# Substitutions in an antibody Fv against anthranilate phosphoribosyltransferase

The target is an anthranilate phosphoribosyltransferase protein from Nitrososphaerota, possibly a single domain of it.

Target sequence: MTDAYVMLNCELGAEAEIVEKLKELEQVVDVFETIGTHDMLVKLQAENFEKIREIVSWNIQKLDKVRSTATLIKKDN

Starting Fv, numbered sequentially along its heavy (HC) and light (LC) chains: VH: EVQLVESGGGLVQPGGSLRLSCAASGFDLGTSWISWVRQAPGKGLEWVANIKITLNDEYYLDSLKGRFTISRDNAKNSLYLQMNSLRAEDTAVYYCARIVFRDSSGDAPWGQGTLVTVSS VL: DIQMTQSPSSLSASVGDRVTITCRASQGISDDLAWYQQKPGKAPKLLLYAADTLESGVPSRFSGSGSGTDFTLTISSLQPEDFATYYCQQQSPSSGTFGQGTKVEIK

The two are predicted to dock like this:
């Protein structure tokens, strides 16, 4: 299993709508709004890095009103 | 085979309490959205609650908040619906079901239902 | 809360007929819409989710369309086993409002 954290920016006022859509995804294990350079943070768990990239590309970046994402992969111990 | 089985229904007086169970087999409840849905005799379906254990998220029909709560027993792969301050209008068959969203690949089983009767 | 209104409440049809049932949401719900079939004494059975995606094992004569507020379930050629009550449901993590149901009866 691979853990990833996706920092996300969205259109103003779309935060709740996007959180709802993210929660539908099986691989989303946490999501919350943030203050700072990004509007929210999403924690993903998937079998490997390639699956993480697929989820971000097809299921997150394609969501309406998502402006940008940045993905960090948790380094294994 | 994926299955959901409800249990714990019965006759209870107004103001009473009852705990329903939803047991899963063939899949892990923890990664699924599970719904409680009820149907009064001769009436349509009414959504009661949704839960996803791994997100620690629970949502209830507004009129039922505070009276109905969900709990879980991961060791038994089971959910419970605690129903308090029961009223005659809570009389229904109660179902649990797995929710399937556009990005899901699993089956969407429903349990067989368990009857709750609230009557003097 | 979101309200879901089905039309018609009931209809009579013959085997082989094309049947259309509509569902309207009180506000936009994107494609977060499921359709269920229920026969007397049985649990509901999922037919479609995400407005137009067929559940595994559901015959291809069932189809769905719509987005936003207006949704349609179509049975292209009604079969004897299709006489049942049909429900739409707005499906999201935080909500699951059902329509009132549409009873499809034999003519």
């Amino acid at each position: 299993m691979t853990d990833a954290y996706v920092m996300l920016n969205c259109e103003l006022g779309a935060e709740a709508e996007i959180v709802e859509k993210l929660k539908e995804l099986e691989q989303v294990v946490d999501v919350f709004e943030t203050i700072g350079t990004h509007d929210m943070l999403v924690k993903l768990q998937a079998e490997n890095f390639e699956k993480i990239r697929e989820i971000v590309s097809w299921n997150i970046q394609k969501l309406d009103k998502v402006r940008s994402t940045a993905t960090l992969i948790k380094k294994d111990n | 085979e994926v299955q959901l089985v409800e249990s714990g229904g019965g006759l209870v007086q107004p103001g009473g309490s009852l705990r329903l169970s939803c047991a899963a087999s063939g899949f892990d409840l923890g990664t699924s959205w599970i719904s409680w849905v009820r149907q009064a005799p001769g009436k349509g379906l009414e959504w009661v609650a949704n839960i996803k254990i791994t997100l620690n998220d629970e949502y209830y029909l507004d009129s039922l908040k505070g009276r109905f709560t969900i709990s879980r027993d991961n060791a038994k792969n089971s959910l419970y619906l605690q129903m308090n301050s029961l009223r005659a209008e809570d009389t229904a068959v109660y179902y649990c079901a797995r929710i399937v969203f556009r990005d899901s690949s699993g089956d969407a089983p429903w349990g067989q239902g368990t009857l709750v009767t609230v009557s003097s | 809360d979101i309200q879901m209104t089905q039309s018609p409440s009931s209809l009579s049809a013959s085997v082989g007929d094309r049947v259309t049932i509509t569902c309207r949401a009180s506000q936009g719900i994107s494609d977060d819409l499921a359709w269920y079939q229920q026969k007397p004494g049985k649990a509901p059975k999922l037919l479609l989710y995400a407005a137009d995606t067929l559940e595994s094992g559901v015959p291809s004569r069932f189809s769905g369309s719509g987005s936003g507020t207006d949704f349609t379930l179509t049975i292209s050629s009604l079969q004897p086993e299709d006489f049942a009550t049909y429900y739409c449901q707005q499906q999201s993590p935080s909500s699951g409002t059902f329509g009132q149901g549409t009873k499809v009866e034999i003519k």

Nothing here is measured: every structure and outcome is a computed prediction.

## Design 1: HC D103H

Q: What does HC D103H, in CDR-H3, do to the starting design?

A: It is predicted to be helpful, and this design becomes the running best. The aspartate rests against target L25 and hydrogen-bonds to target N59. Histidine keeps both contacts and also packs against N59, so its ring probably fills this spot better.

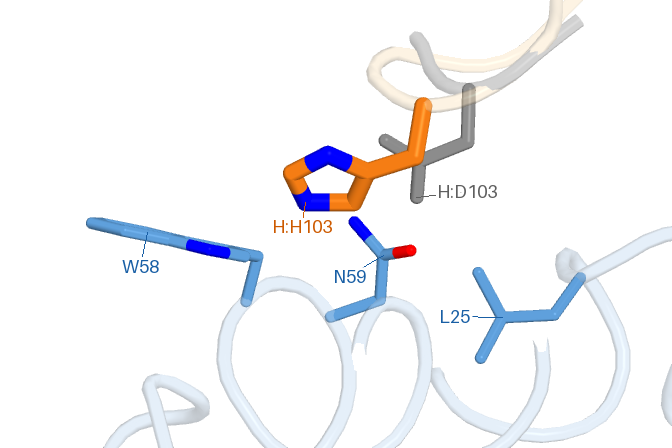
HC D103H is shown with the old side chain in gray, the new one in orange, and target L25, W58 and N59 in blue. Throughout, dashed lines are the polar contacts of just the one model drawn; a bond that most other predictions lack is treated as absent in the text.

## Design 2: HC K52R and LC S92T

Q: What follows from adding HC K52R in CDR-H2 and LC S92T in CDR-L3?

A: The pair is predicted to be helpful and is carried forward. Lysine hydrogen-bonds to the target backbone at L25 and V28. Arginine, with more hydrogen-bond donors, also reaches the backbone of K23 and E26 and packs against E26. LC residue 92 only grazes target E20 either way, and HC L55 loses contact with target D30. Arginine is the likelier source of the gain, though it is not tested alone.

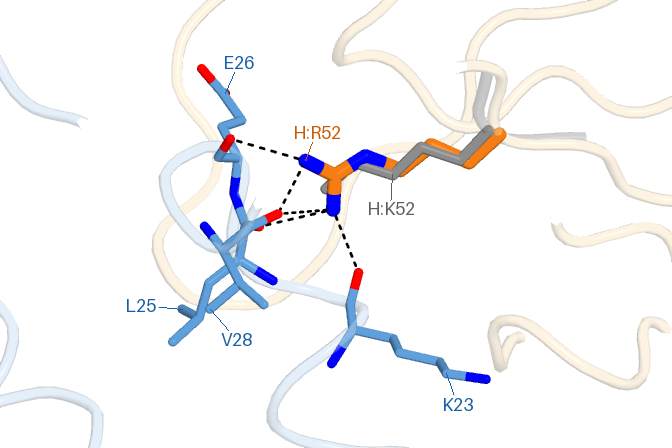
HC K52R is shown with target K23, L25, E26 and V28.

## Design 3: HC Y59N and HC F101L

Q: How do HC Y59N in CDR-H2 and HC F101L in CDR-H3 fare?

A: Together they are predicted to be very harmful, so the running best stands. Asparagine loses the tyrosine's hydrogen bond to target K23, plausibly because it is too short. Leucine still lies against target E24, as phenylalanine does, and HC W33 gains packing with K23. The loss of either ring could be responsible.

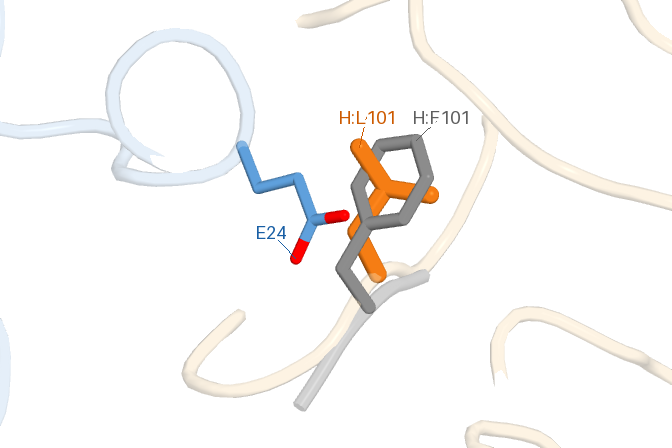
HC F101L is shown beside target E24.

## Design 4: HC S32Y and LC T92S

Q: What happens with HC S32Y in CDR-H1 and the reversion LC T92S in CDR-L3?

A: This combination is predicted to be helpful and becomes the running best. HC S32 has no lasting target contact, whereas the larger tyrosine reaches E26 in a target loop. The restored LC serine hydrogen-bonds to target E20, which threonine only brushes. Either contact may contribute.

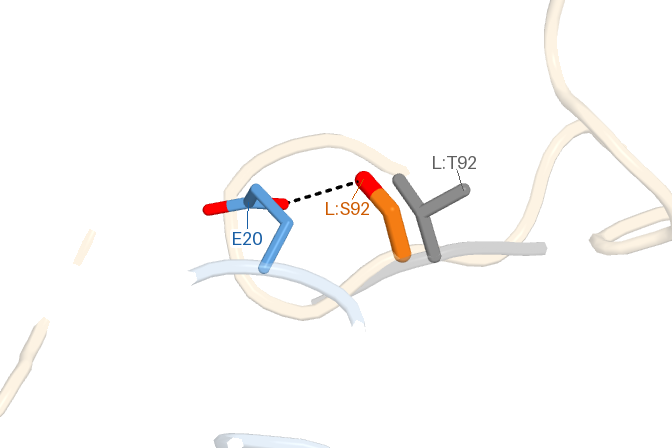
LC T92S is shown beside target E20.

## Design 5: HC Y32D and LC S30E

Q: What is the effect of HC Y32D in CDR-H1 with LC S30E in CDR-L1?

A: They are predicted to be very harmful, and neither is kept. In the running best, HC Y32 lies against target E26 and LC S30 grazes target K21. The new design cannot be placed reliably. Replacing a ring with a negative charge near E26 may cause repulsion, but the substitutions are not separated.

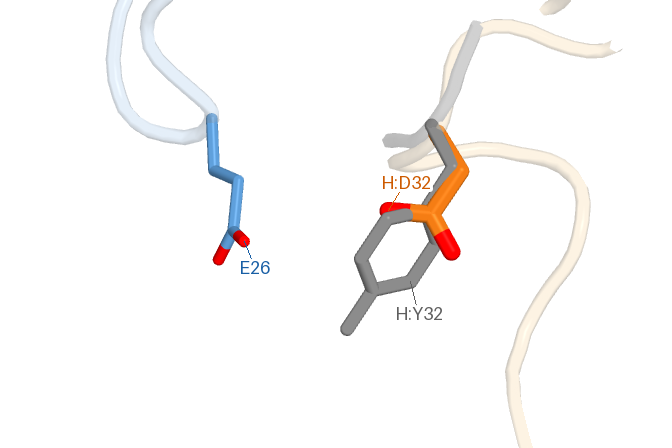
HC Y32D, laid onto the earlier design's pose, is shown with target E26.

## Design 6: HC W33Y

Q: How does HC W33Y, in CDR-H1, compare with the running best?

A: It is predicted to be harmless but brings no gain, so tryptophan stays. Tyrosine keeps the packing against target K23 and loses the hydrogen bond to its backbone. Meanwhile, HC D57 gains packing with K23 and HC R52 loses packing with target E26. An aromatic ring seems sufficient here.

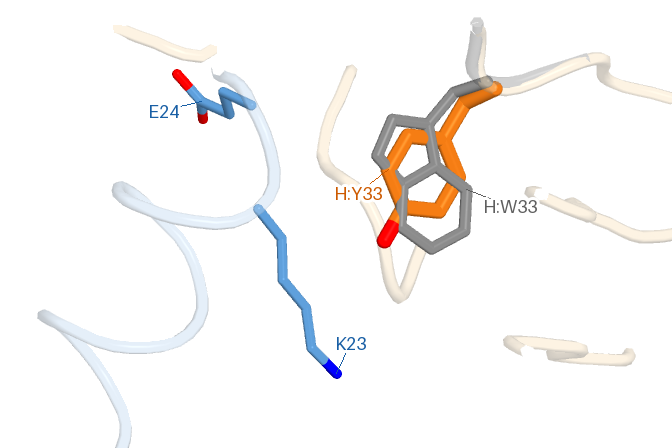
HC W33Y is shown with target K23 and E24.

## Design 7: HC L55P and HC F101R

Q: What comes of HC L55P in CDR-H2 with HC F101R in CDR-H3?

A: The pair is predicted to be very harmful and is dropped. Leucine normally covers target K23, V28 and V29, and phenylalanine meets target E24. With both replaced, no dependable binding arrangement emerges. Proline may distort its loop, while arginine may be a poor substitute for a nonpolar ring.

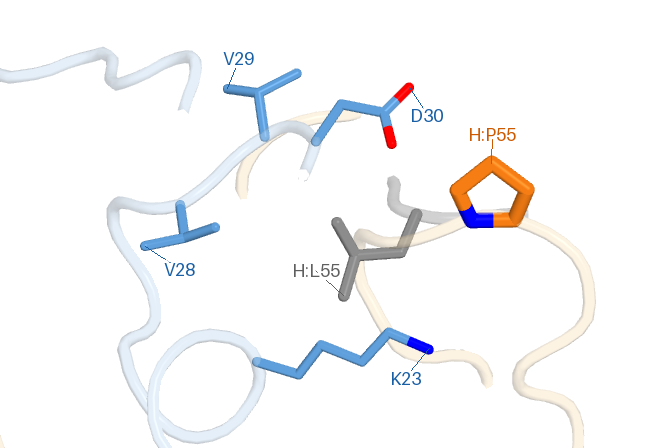
HC L55P is shown with target K23, V28, V29 and D30.

## Design 8: HC L55F and LC S94N

Q: How does the running best respond to HC L55F in CDR-H2 and LC S94N in CDR-L3?

A: These substitutions are predicted to be very harmful and are not kept. Phenylalanine retains leucine's contacts and adds target D30, but asparagine loses serine's hydrogen bond to target E20. HC W33 also loses its packing with target K23, HC Y59 its hydrogen bond to K23, and HC R52 its packing with target E26.

HC H103 gains contact with target I55, and HC R102 forms a salt bridge with target E24 while nearing the like-charged target K21. The new contacts apparently do not make up for those lost.

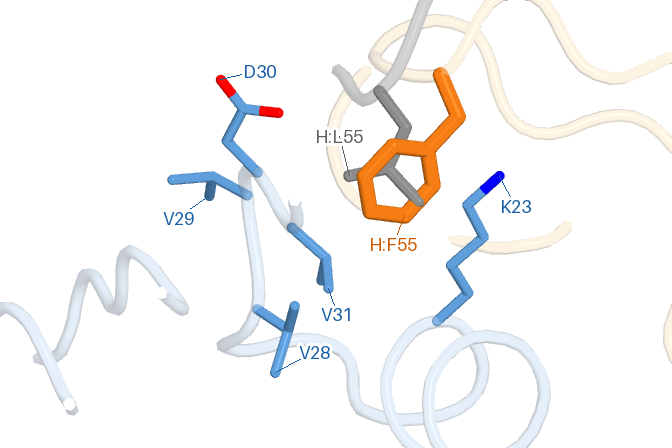
HC L55F is shown with target K23, V28, V29, D30 and V31.

## Design 9: HC L55Y and HC S105P

Q: What do HC L55Y in CDR-H2 and HC S105P in CDR-H3 do together?

A: They are predicted to be very harmful, leaving the running best unchanged. The modelled complex is too uncertain to read. Tyrosine may be too bulky for leucine's place against target K23, V28 and V29, and proline lacks the hydrogen-bond donors with which HC S105 can engage target E26.

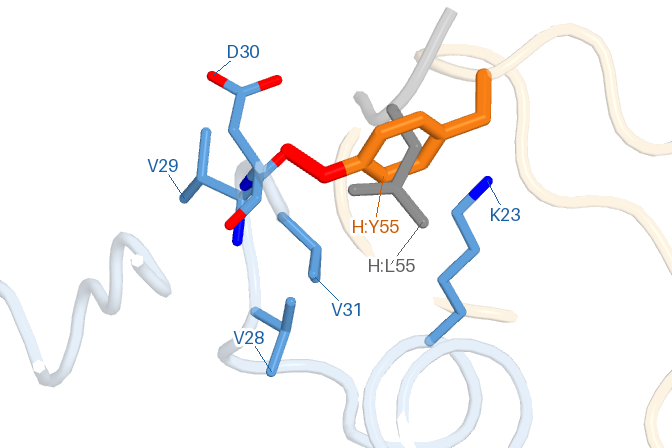
HC L55Y is shown with target K23, V28, V29, D30 and V31.

## Design 10: HC T54I

Q: What is expected of HC T54I, in CDR-H2?

A: On its own it is predicted to be very harmful, so threonine stays. Threonine only skims V29 on a target strand, while isoleucine packs against it. Elsewhere, HC H103 loses target L25, HC D57 gains packing with target K23, and HC R102 pairs with target E24 but approaches the positive target K21. These mixed changes do not clearly explain so large a penalty.

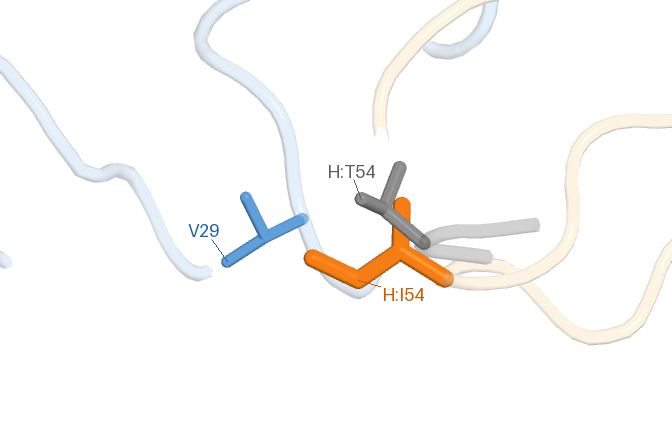
HC T54I is shown beside target V29.

## Design 11: HC T31K

Q: How does HC T31K, in CDR-H1, fare?

A: It is predicted to be harmless, with no real advantage, and is not adopted. Both side chains make only glancing contact with target E26. An opposite charge nearby does not guarantee a salt bridge.

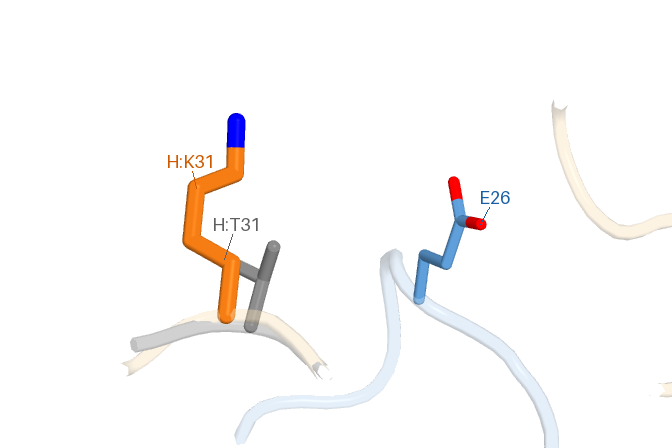
HC T31K is shown beside target E26.

## Design 12: HC W33V

Q: What happens with HC W33V, in CDR-H1?

A: Valine is predicted to be very harmful, and tryptophan is retained. Tryptophan lies along target K23 and hydrogen-bonds to its backbone, whereas the valine design finds no convincing placement. Since tyrosine is tolerated without that bond, the missing aromatic surface is the likelier cause.

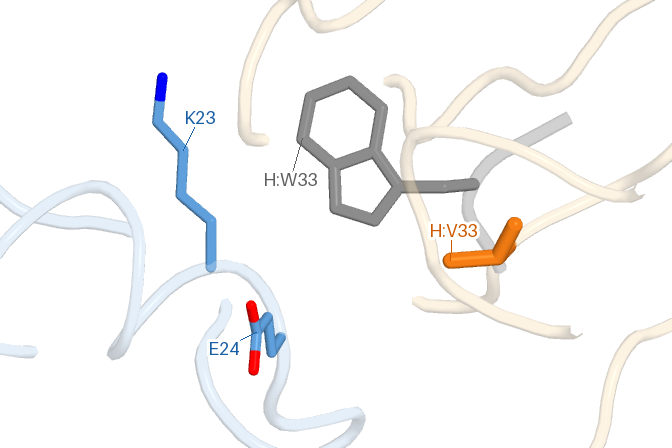
HC W33V is shown with target K23 and E24.

## Design 13: HC S105R and LC S94F

Q: What results from HC S105R in CDR-H3 with LC S94F in CDR-L3?

A: The combination is predicted to be harmful and is set aside. Arginine, like serine, hydrogen-bonds to target E26 and adds a salt bridge, but it sits near the positive target K51. Phenylalanine trades the hydrogen bond to target E20 for packing against E20 and K23, and LC D32 now lies close to E20. Like-charge repulsion and the lost bond may outweigh the gains.

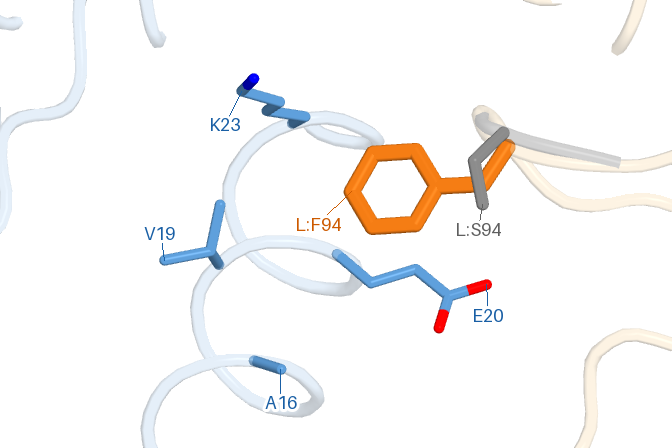
LC S94F is shown with target A16, V19, E20 and K23.

## Design 14: HC R52N and LC D32Q

Q: How do HC R52N in CDR-H2 and LC D32Q in CDR-L1 affect the running best?

A: Jointly they are predicted to be very harmful, so neither is carried forward. The short asparagine loses arginine's hydrogen bonds to the target backbone, and the Fv shifts position. Glutamine replaces a like-charge approach to target E24 with a hydrogen bond but gives up the salt bridge to target K21. Both losses may matter.

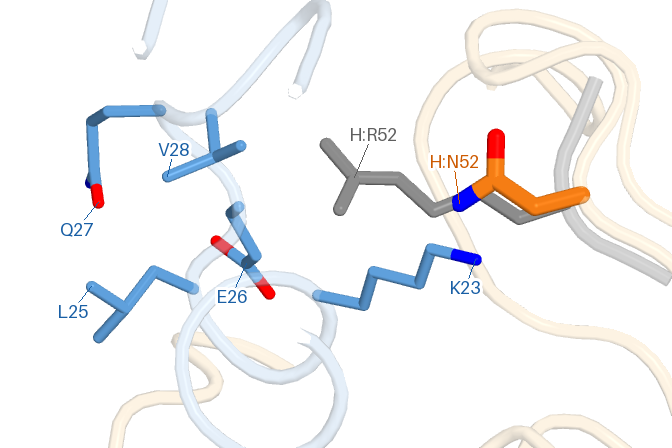
HC R52N is shown with target K23, L25, E26, Q27 and V28.

## Design 15: HC R52T and HC S105K

Q: What about HC R52T in CDR-H2 with HC S105K in CDR-H3?

A: This pair is predicted to be very harmful, and the running best holds. Both original residues hydrogen-bond to target E26, and without them no trustworthy complex is modelled. Threonine probably cannot span the target backbone as arginine does, though lysine may share the blame.

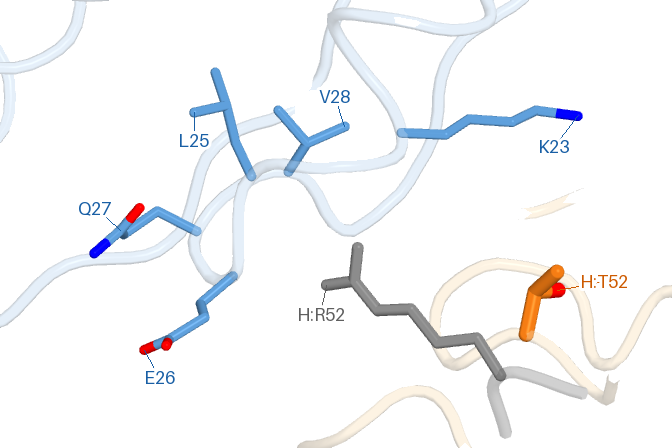
HC R52T, laid onto the earlier design's pose, is shown with target K23, L25, E26, Q27 and V28.

## Design 16: HC S104R and LC D32F

Q: What is the outcome of HC S104R in CDR-H3 with LC D32F in CDR-L1?

A: They are predicted to be very harmful and are discarded. HC residue 104 hardly reaches target E26 in either form. Phenylalanine packs against target E20 and K21 and removes the like charge near E24, but forfeits the salt bridge to K21. As in design 14, that bridge may matter, although neither design isolates it.

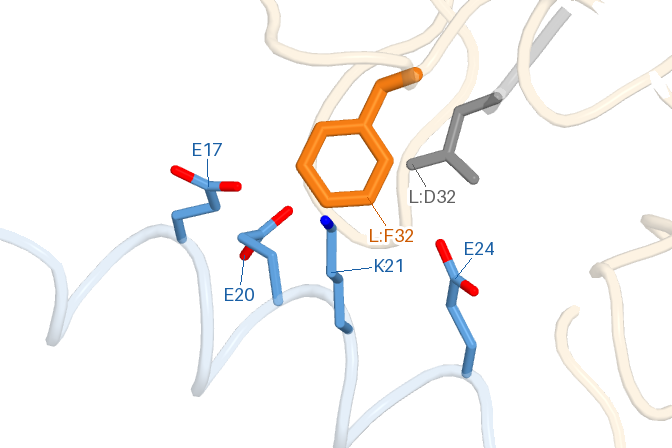
LC D32F is shown with target E17, E20, K21 and E24.

## Design 17: HC F101R

Q: What does HC F101R, in CDR-H3, do by itself?

A: It is predicted to be very harmful, so phenylalanine remains. The ring packs against target E24, and the arginine design has no reliable placement despite the complementary charge. This suggests the position needs nonpolar packing more than an ion pair. The substitution could also be enough to explain design 7.

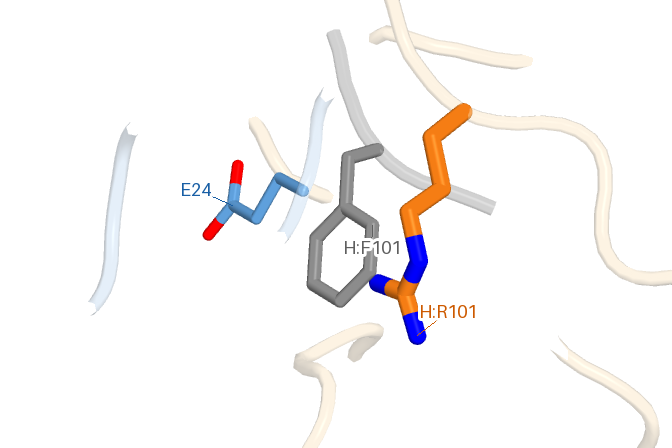
HC F101R is shown beside target E24.

## The overall best: HC S32Y, HC K52R and HC D103H

Design 4 is the overall best. It is predicted to be far better than the start, and its interface is modelled with confidence.

Final sequence: VH: EVQLVESGGGLVQPGGSLRLSCAASGFDLGTYWISWVRQAPGKGLEWVANIRITLNDEYYLDSLKGRFTISRDNAKNSLYLQMNSLRAEDTAVYYCARIVFRHSSGDAPWGQGTLVTVSS VL: DIQMTQSPSSLSASVGDRVTITCRASQGISDDLAWYQQKPGKAPKLLLYAADTLESGVPSRFSGSGSGTDFTLTISSLQPEDFATYYCQQQSPSSGTFGQGTKVEIK

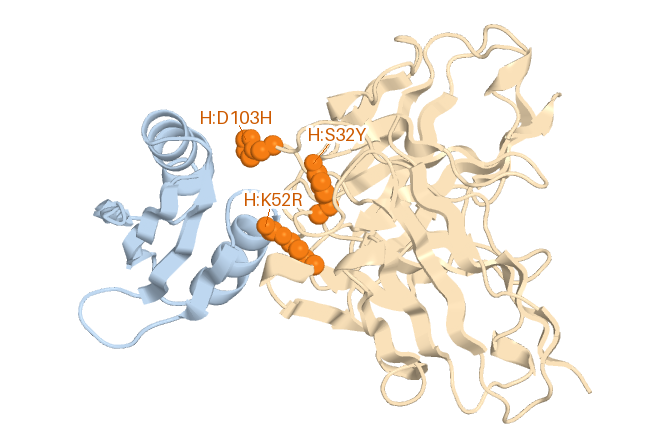
The final complex is shown with the target in pale blue, the binder in pale orange, and side chains that differ from the start as orange spheres.

## What this target wants from a binder

Along target K23 to V29, the predictions favor arginine at HC 52 for backbone hydrogen bonds, tyrosine at HC 32 against E26, and an aromatic ring at HC 33 against K23. They also favor keeping HC L55 for nonpolar packing, HC D57 and HC Y59 as polar partners of K23, and HC S105 as a partner of E26.

Elsewhere, they favor histidine at HC 103 against target L25 and N59, and phenylalanine at HC 101 against target E24. In the best model, the acidic LC D31 and LC D32 pair with target K21, LC P93 rests on the same helix, and the small LC S92 and LC S94 hydrogen-bond to target E20.

The clearest predicted liabilities are valine at HC 33, isoleucine at HC 54 and arginine at HC 101. Paired substitutions also caution against shortening HC R52 or replacing HC L55, LC D32 or LC S94. Extra bulk or charge is not reliably favored, even when it adds a contact.